Biochemist: How does a small helical protein grip a surface where oily rings and prolines lie beside charged arginines? That is the problem posed by the C-terminal domain-containing protein McjB, a microcin J25-processing protein from Actinomycetes.

The target sequence is MSQVLPEIPTRTGLGGEIVMALALVSARILSRQSPRRLRRVLGRVAAGTRPASYAQAALARDQILTFSPRCRAGNTCLPRSIAVLLVCRARGIWPTLCVGVIATPPFRAHAWIEVDEQVVGEPVDSAFYRKFFSVPCGGSDGQVRYF

The starting minibinder is EKKISIFLKNSKLDKKFYPKYAKFQLFKMFSSNGGSDEDDTLDDINDIFEGSDLSPVTAEEMQFFKKHDDKLNEPYQEELEKQA

Modelled complex:
């Protein structure tokens, strides 16, 4: 019986899927943490990275959404965004994690990523949201803007 | 559009209510576990606004929002459905 194991893609293919799987598991764990602990951990994870370009962040986001159909659901925005960050970290880059609410009532909570204050992978600009905190490249979180 | 106008007309009540309700919305996203984790989450969310003139959300107020969330959202459900 020749190779019975699934064909193992090149290092980027199989390694990329392993990285995404680990990122999704880690993101689920982190998304259940308090905001302070989440900011602290991700701030440290972001250390030593370079700012992501929009194309790099969008690619990582598209890859996560393709790999995990469950991340397409609206209630998965936080673990999805964290998973994208962790994939970007593995690539040595970091977009900005943003957590906040839609800026109008009923203020639905949302998590998203930005590059240069542009929302990645969503058909809205940043003014559509009211940011409560962020985790930018370099690890410092931002303070929430006042209502 | 009309709901935003009504909102602005009630600015004093809205200034106290809407930030607290927005904090509750964030609390829901982080809260999926038991009560001790809820206390930490509430404290952390209130800490985000440290230094502002906004009052922190008490545990009693958070329970009120949890109990009445569906009714508090009713004024906006038609608008959200139209956008779908």
């Amino acid at each position: 019986m020749s190779q019975v194991l699934p064909e193992i893609p090149t290092r980027t293919g199989l390694g990329g899927e392993i990285v995404m799987a680990l990122a999704l598991v880690s993101a689920r764990i982190l998304s259940r943490q308090s905001p302070r602990r989440l900011r602290r951990v991700l701030g440290r994870v972001a250390a030593g990275t370079r700012p992501a370009s929009y194309a790099q962040a969008a690619l990582a986001r598209d890859q996560i959404l393709t790999f995990s159909p469950r991340c397409r659901a609206g209630n998965t925005c936080l673990p999805r965004s964290i998973a994208v960050l962790l994939v970007c970290r593995a690539r040595g880059i970091w977009p900005t994690l943003c957590v906040g609410v839609i800026a109008t009532p009923p203020f639905r909570a949302h998590a998203w990523i930005e590059v240069d204050e542009q929302v990645v992978g969503e058909p809205v600009d940043s003014a559509f949201y009211r940011k409560f905190f962020s985790v930018p490249c370099g690890g410092s979180d931002g303070q929430v803007r006042y209502f | 559009e009309k709901k935003i106008s009504i909102f602005l007309k009630n600015s004093k009540l809205d200034k106290k209510f809407y930030p607290k309700y927005a904090k509750f919305q964030l609390f829901k996203m982080f809260s999926s576990n038991g009560g001790s984790d809820e206390d930490d989450t509430l404290d952390d969310i209130n800490d985000i606004f440290e230094g502002s003139d906004l009052s922190p959300v008490t545990a009693e107020e958070m329970q009120f929002f949890k109990k009445h969330d569906d009714k508090l959202n009713e004024p906006y459900q038609e608008e959200l459905e139209k956008q779908a």

Structural biologist: It must cover the nonpolar patches without stranding a charge. Every structure and outcome here is a prediction, with no measured affinity behind it.

Biochemist: Take the binder swap Y18->W. The tyrosine rests on target P105 and F107.

Structural biologist: It is predicted to be tolerated. Tryptophan keeps the same partners, so the larger ring seems to add little. The parent sequence, our best design so far, stays.

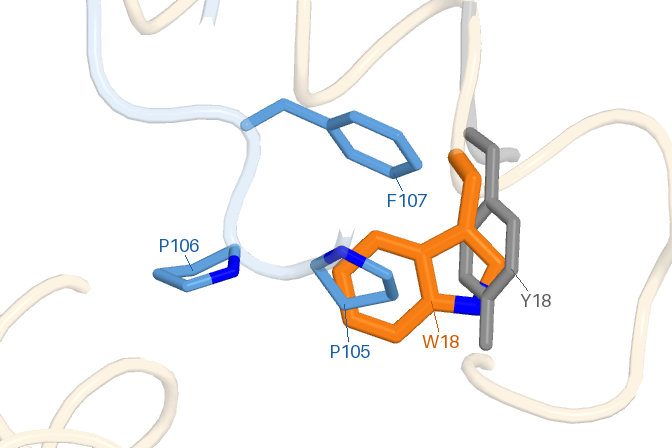
Y18->W beside P105, P106 and F107, with the old side chain gray, the new one orange and target residues blue. The close-ups each come from a single predicted structure, whose polar contacts are dashed; the text counts only contacts that most of the models share.

Biochemist: What about L26->R, L54->M and L80->N? These leucines touch target F132, Y146 and P106, respectively.

Structural biologist: The variant is expected to hurt badly, and no reliable binding mode emerges. A charge against F132 could be costly, but the swaps cannot be separated.

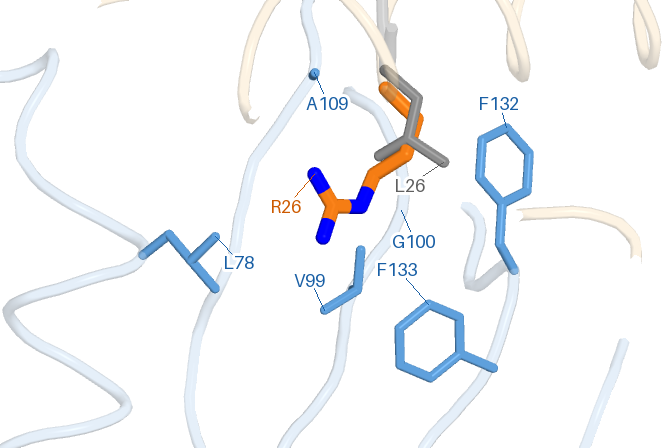
L26->R among target L78, V99, F132 and F133.

Biochemist: And T41->V, where threonine grazes target S34 and P35?

Structural biologist: That is predicted to be advantageous and joins the parent sequence. Valine merely brushes P35, so contacts don't explain the gain. Replacing a hydroxyl with a methyl may suit binder helix 3.

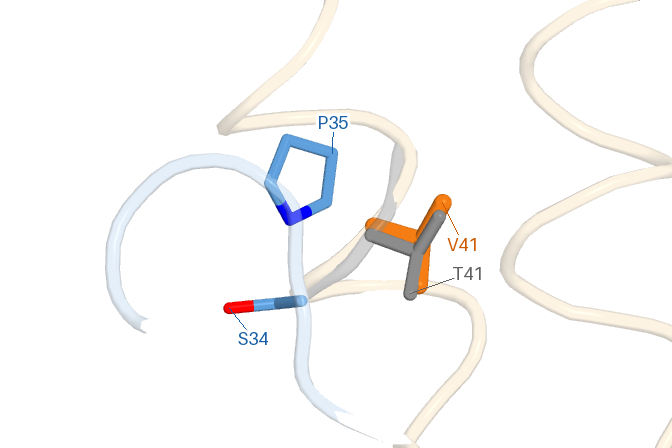
T41->V near target S34 and P35.

Biochemist: Consider M29->F, N33->T and L80->W. The methionine meets target L78, A109 and H110, the asparagine R32, and the leucine P106.

Structural biologist: The calculation disfavors this set. Phenylalanine trades H110 for target C77, the other two keep their partners, and binder Y76 loses target P106. No culprit stands out.

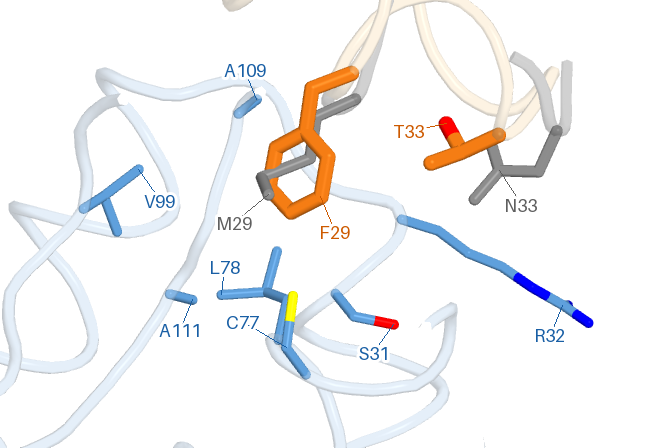
M29->F and N33->T near target R32, C77, L78 and A109.

Biochemist: Suppose M29->F and L80->W come with S52->A instead? That serine lies against target Y146.

Structural biologist: This combination is predicted to strengthen binding, and all three carry forward. The binder shifts: F29 sits on target C77, L78 and A109, A52 on Y146 and F147, and W80 on R108. Binder Q25 gains a hydrogen bond to the target P106 backbone. The contrast with the previous variant suggests that keeping N33, gaining A52, or both, matters.

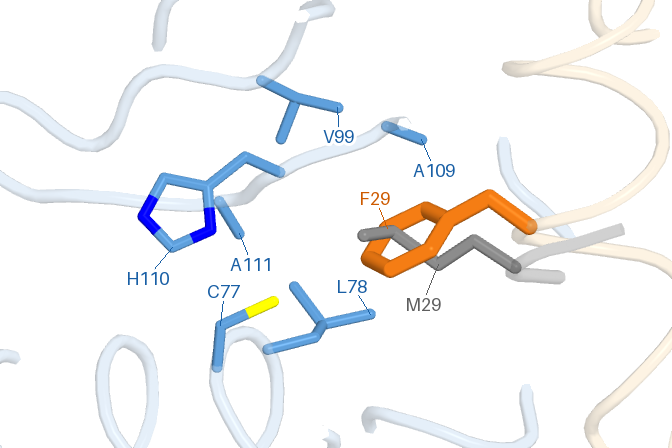
M29->F beside target C77, L78, A109 and H110.

Biochemist: Now Q25->A, D44->N and A52->M. Besides those Q25 and A52 contacts, Q25 touches target F107, while D44 hydrogen-bonds to target S34 and forms a salt bridge with R36.

Structural biologist: Together they are predicted to be very damaging. The P106 and S34 hydrogen bonds go, neutral asparagine cannot keep the salt bridge, and methionine leaves the aromatic pair for target V144. Any of these could contribute.

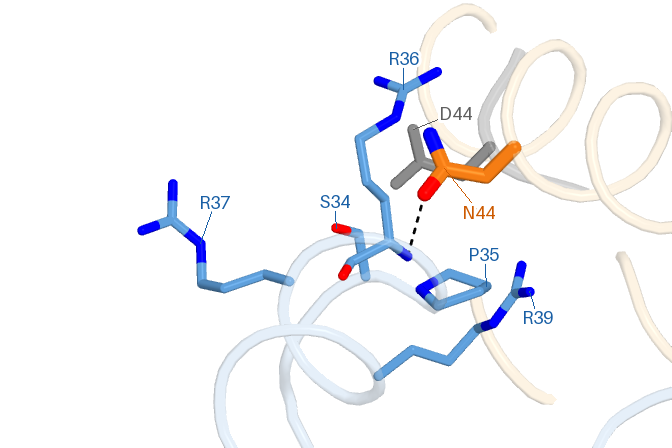
D44->N beside target S34, P35 and R36.

Biochemist: How about Y18->W, N33->E and N73->W? Y18 lies on target P105 and F107, N33 hydrogen-bonds with S31 and R32, and N73 touches P106.

Structural biologist: The calculation strongly disfavors them. Glutamate loses those bonds, and while W73 covers both target prolines, binder Y76 loses them. Y18->W was neutral alone earlier, so suspicion falls on the others.

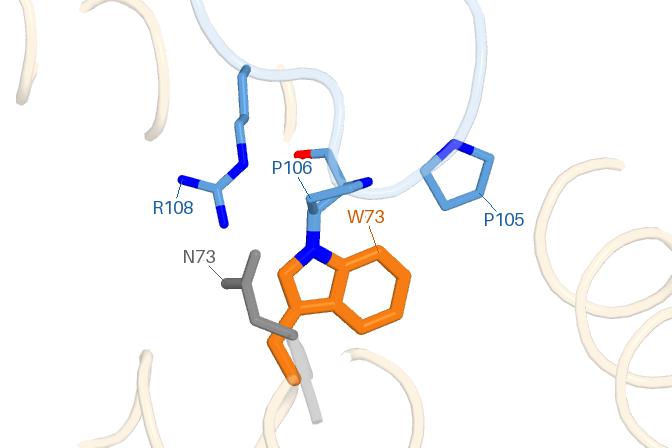
N73->W near target P105, P106 and R108.

Biochemist: What does G34->S do? That loop glycine has no lasting target contact.

Structural biologist: It is expected to make little difference and isn't kept. Serine only skims target R32 and Q33, probably too lightly to matter.

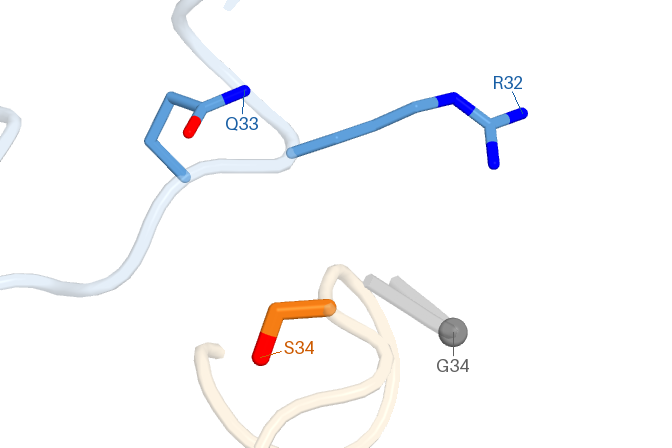
G34->S near target R32 and Q33.

Biochemist: Take Y21->V, Q25->Y and G51->A. Both Y21 and Q25 engage target P106 and F107, and G51 grazes Y146.

Structural biologist: They are predicted to weaken binding sharply. The binder shifts, V21 and Y25 keep only F107, and A51 finds no stable partner. A looser hold on the target's proline loop is a plausible cause.

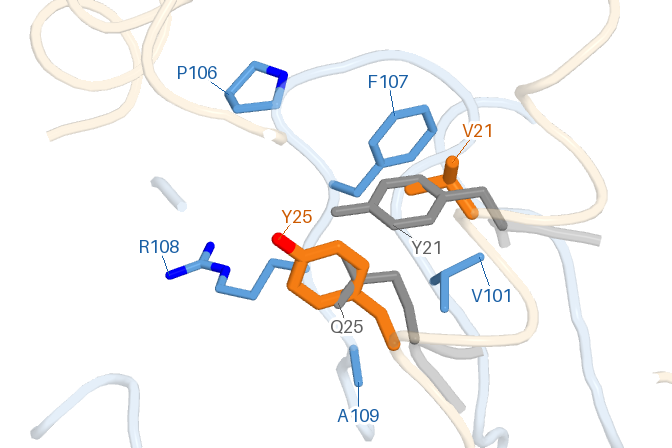
Q25->Y and Y21->V beside target P106 and F107.

Biochemist: And A22->F, G51->N and Y76->R? A22 touches target F107, G51 skirts Y146, and Y76 covers P105 and P106.

Structural biologist: These are expected to hurt considerably. Phenylalanine adds target V101 and F132, and asparagine meets Y146, but arginine abandons the prolines and binder A52 loses both its aromatic partners. The added bulk may displace better packing.

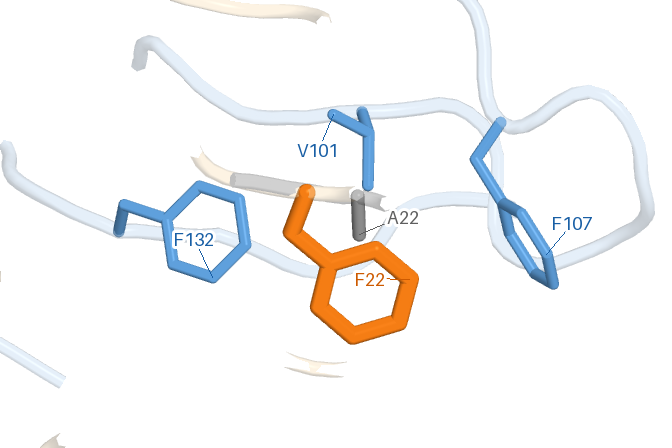
A22->F among target V101, F107 and F132.

Biochemist: What of Q25->E, S36->A and D44->R? Q25 and binder S36 hydrogen-bond to the target backbone at P106 and S34, and D44 pairs with target R36.

Structural biologist: The set is predicted to be severely damaging, with no trustworthy placement of the binder. Arginine facing arginine probably repels, though the other swaps also remove hydrogen-bond donors.

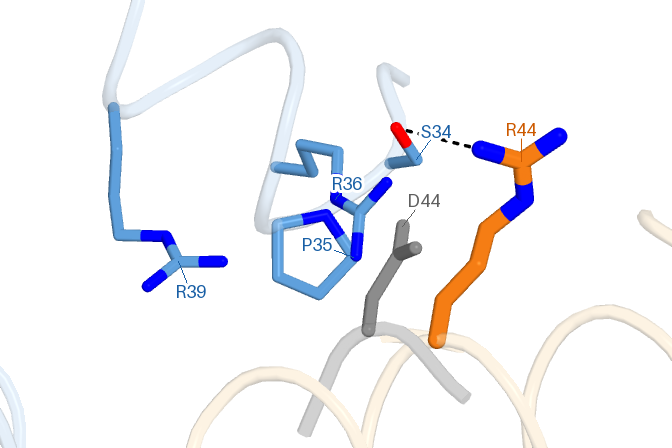
D44->R near target S34, R36 and R39.

Biochemist: Consider I45->T, I48->V and Y76->E. I45 brushes target P35, I48 nestles among R39, F132, F133 and Y146, and Y76 covers the proline pair.

Structural biologist: This variant is heavily disfavored by the calculation. The binder moves, threonine still skims P35, valine exchanges F132 and Y146 for P35 and R36, and glutamate loses the prolines. Reduced nonpolar coverage may be responsible.

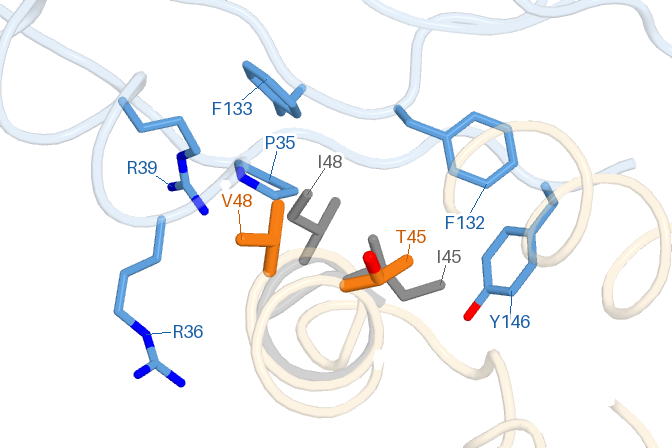
I48->V and I45->T near target P35, R39, F132 and F133.

Biochemist: What about Q25->A alone, given the glutamine's hydrogen bond to target P106 and contact with F107?

Structural biologist: It is predicted to weaken binding. Alanine keeps F107 but cannot make the bond, and as the binder shifts, its Y21 loses P106. Glutamine probably helps seat helix 2.

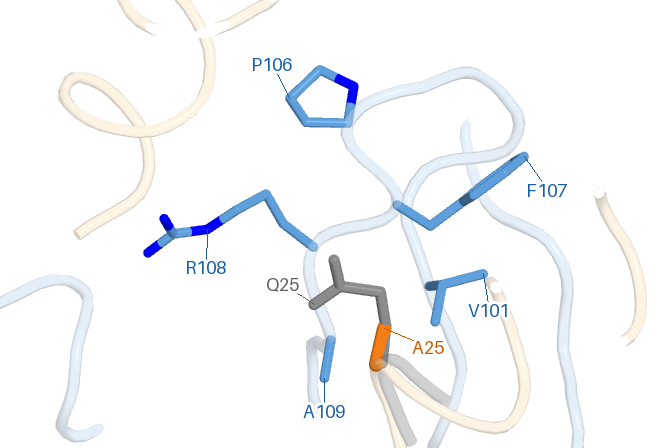
Q25->A beside target P106 and F107.

Biochemist: Now Y21->R, I48->T and L54->I. Y21 lies on target P106 and F107, I48 in the aromatic cluster, and L54 on F132.

Structural biologist: They are expected to hurt greatly, leaving the binding geometry uncertain. Polar groups on two nonpolar patches could explain it, but no swap is isolated.

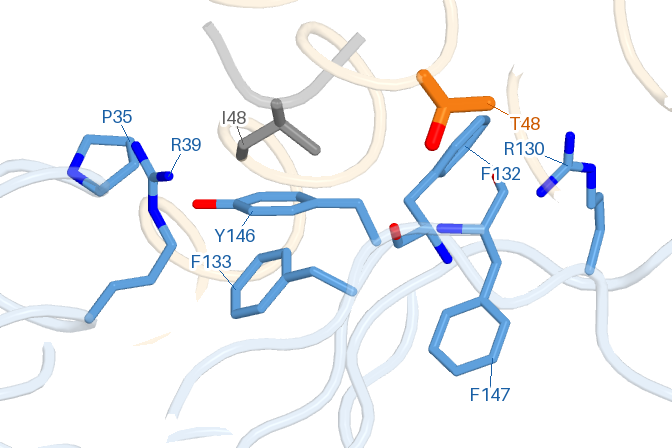
I48->T near target F132, F133 and Y146, with the variant overlaid on the earlier design's pose.

Biochemist: And Y21->F, S36->A and A52->M? Y21 has those same partners, binder S36 bonds to the target S34 backbone, and A52 touches Y146 and F147.

Structural biologist: The calculation disfavors them by a wide margin. Phenylalanine keeps its partners, alanine bonds through its backbone to target R32 instead, and methionine trades Y146 for F132. Both variants with M52 fare poorly, hinting at limited room.

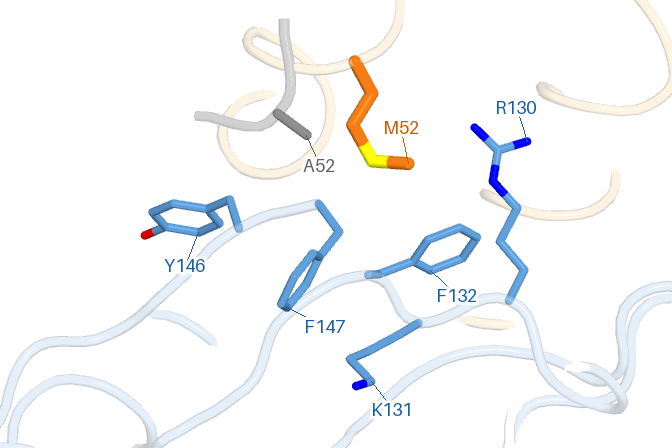
A52->M among target F132, Y146 and F147.

Biochemist: Take P19->D, D47->E and N73->Q. P19 has no persistent partner now, D47 pairs with target R36, and N73 touches P106.

Structural biologist: This variant is predicted to be advantageous and becomes the parent sequence. D19 forms a salt bridge with target R130, and the longer E47 reaches both R36 and R39, while Q73 loses contact. Charge pairing is the likely gain, though no swap earns sole credit. Binder Q25 loses its hydrogen bond, so that bond appears dispensable here.

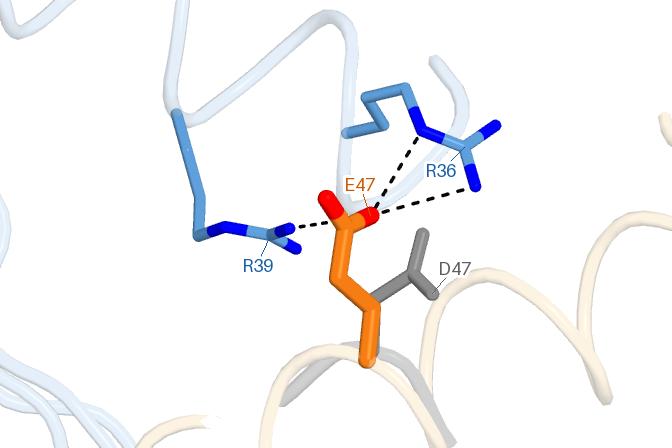
D47->E beside target R36 and R39.

Biochemist: What about I45->K? The isoleucine now rests on target P35.

Structural biologist: That alone is predicted to be highly damaging. Lysine makes no stable target contact, and binder D44 also loses P35. The position probably needs a nonpolar group, and nearby target arginines may repel a positive charge.

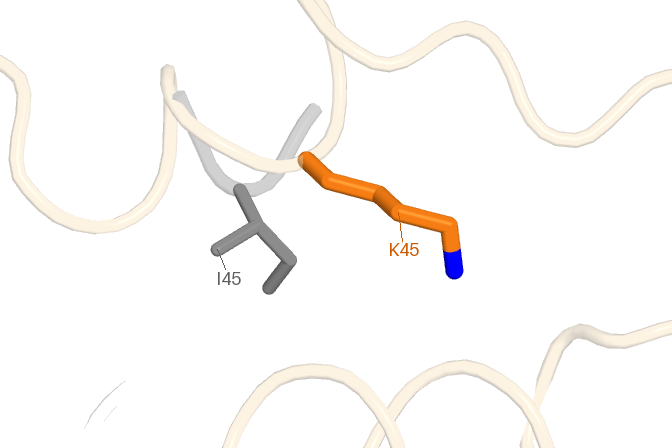
I45->K, with the old binder overlaid on the new pose and no target residue close enough to draw.

Biochemist: And G51->A by itself, where glycine grazes target Y146?

Structural biologist: It is predicted to be tolerated, but isn't carried forward. The methyl meets Y146 while binder I45 loses target P35, perhaps an even trade.

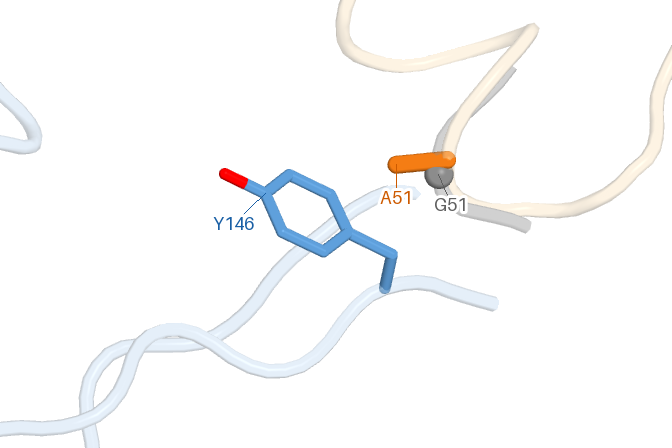
G51->A beside target Y146.

Biochemist: How about K16->T, Y18->M and Q77->A? Only Y18 has steady target contacts, with P105 and F107.

Structural biologist: The calculation sees little change, so the parent sequence stands. Methionine covers the same pair and the others remain unengaged, suggesting position 18 needs no ring.

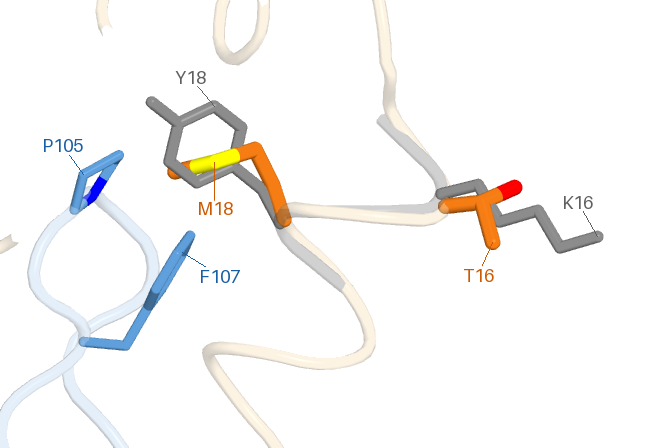
Y18->M and K16->T, with target P105 and F107.

Biochemist: Which design comes out best overall?

Structural biologist: The one carrying P19->D, M29->F, T41->V, D47->E, S52->A, N73->Q and L80->W. It is strongly favored over the start, with a confidently predicted interface.

Its sequence is EKKISIFLKNSKLDKKFYDKYAKFQLFKFFSSNGGSDEDDVLDDINEIFEGADLSPVTAEEMQFFKKHDDKLQEPYQEEWEKQA

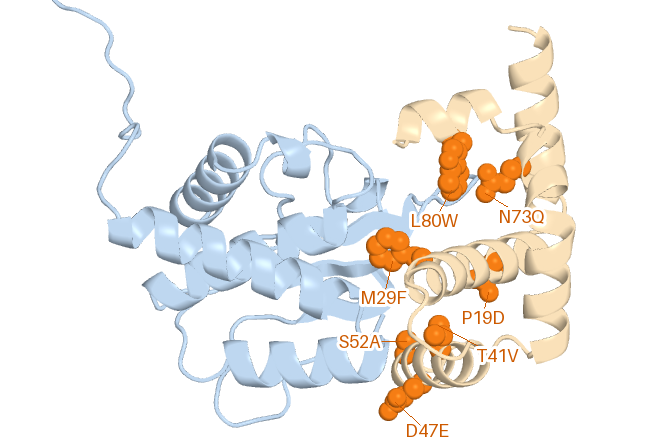
The whole final complex, with the target pale blue, the binder pale orange and side chains changed from the start as orange spheres.

Biochemist: So what does this target want from a binder?

Structural biologist: The predictions favor nonpolar packing flanked by acids. Binder L26, I48, F49 and L54 gather around target F132, F29 covers C77, L78 and A109, and F30 meets P35, V99 and F133. Y18, Y21, Q25, Y76 and W80 line the target loop from P105 to R108. Position 18 accepts various large hydrophobic side chains, while 25 prefers glutamine to alanine.

They also favor valine at binder 41, isoleucine at 45 and, less certainly, asparagine at 33 and small residues at 22 and 52. Acids at 19, 44 and 47 complement target R130, R36 and R39. Avoid lysine at 45 and, judging from combined swaps, losing the acid at 44 or putting charges at 21, 26 or 76.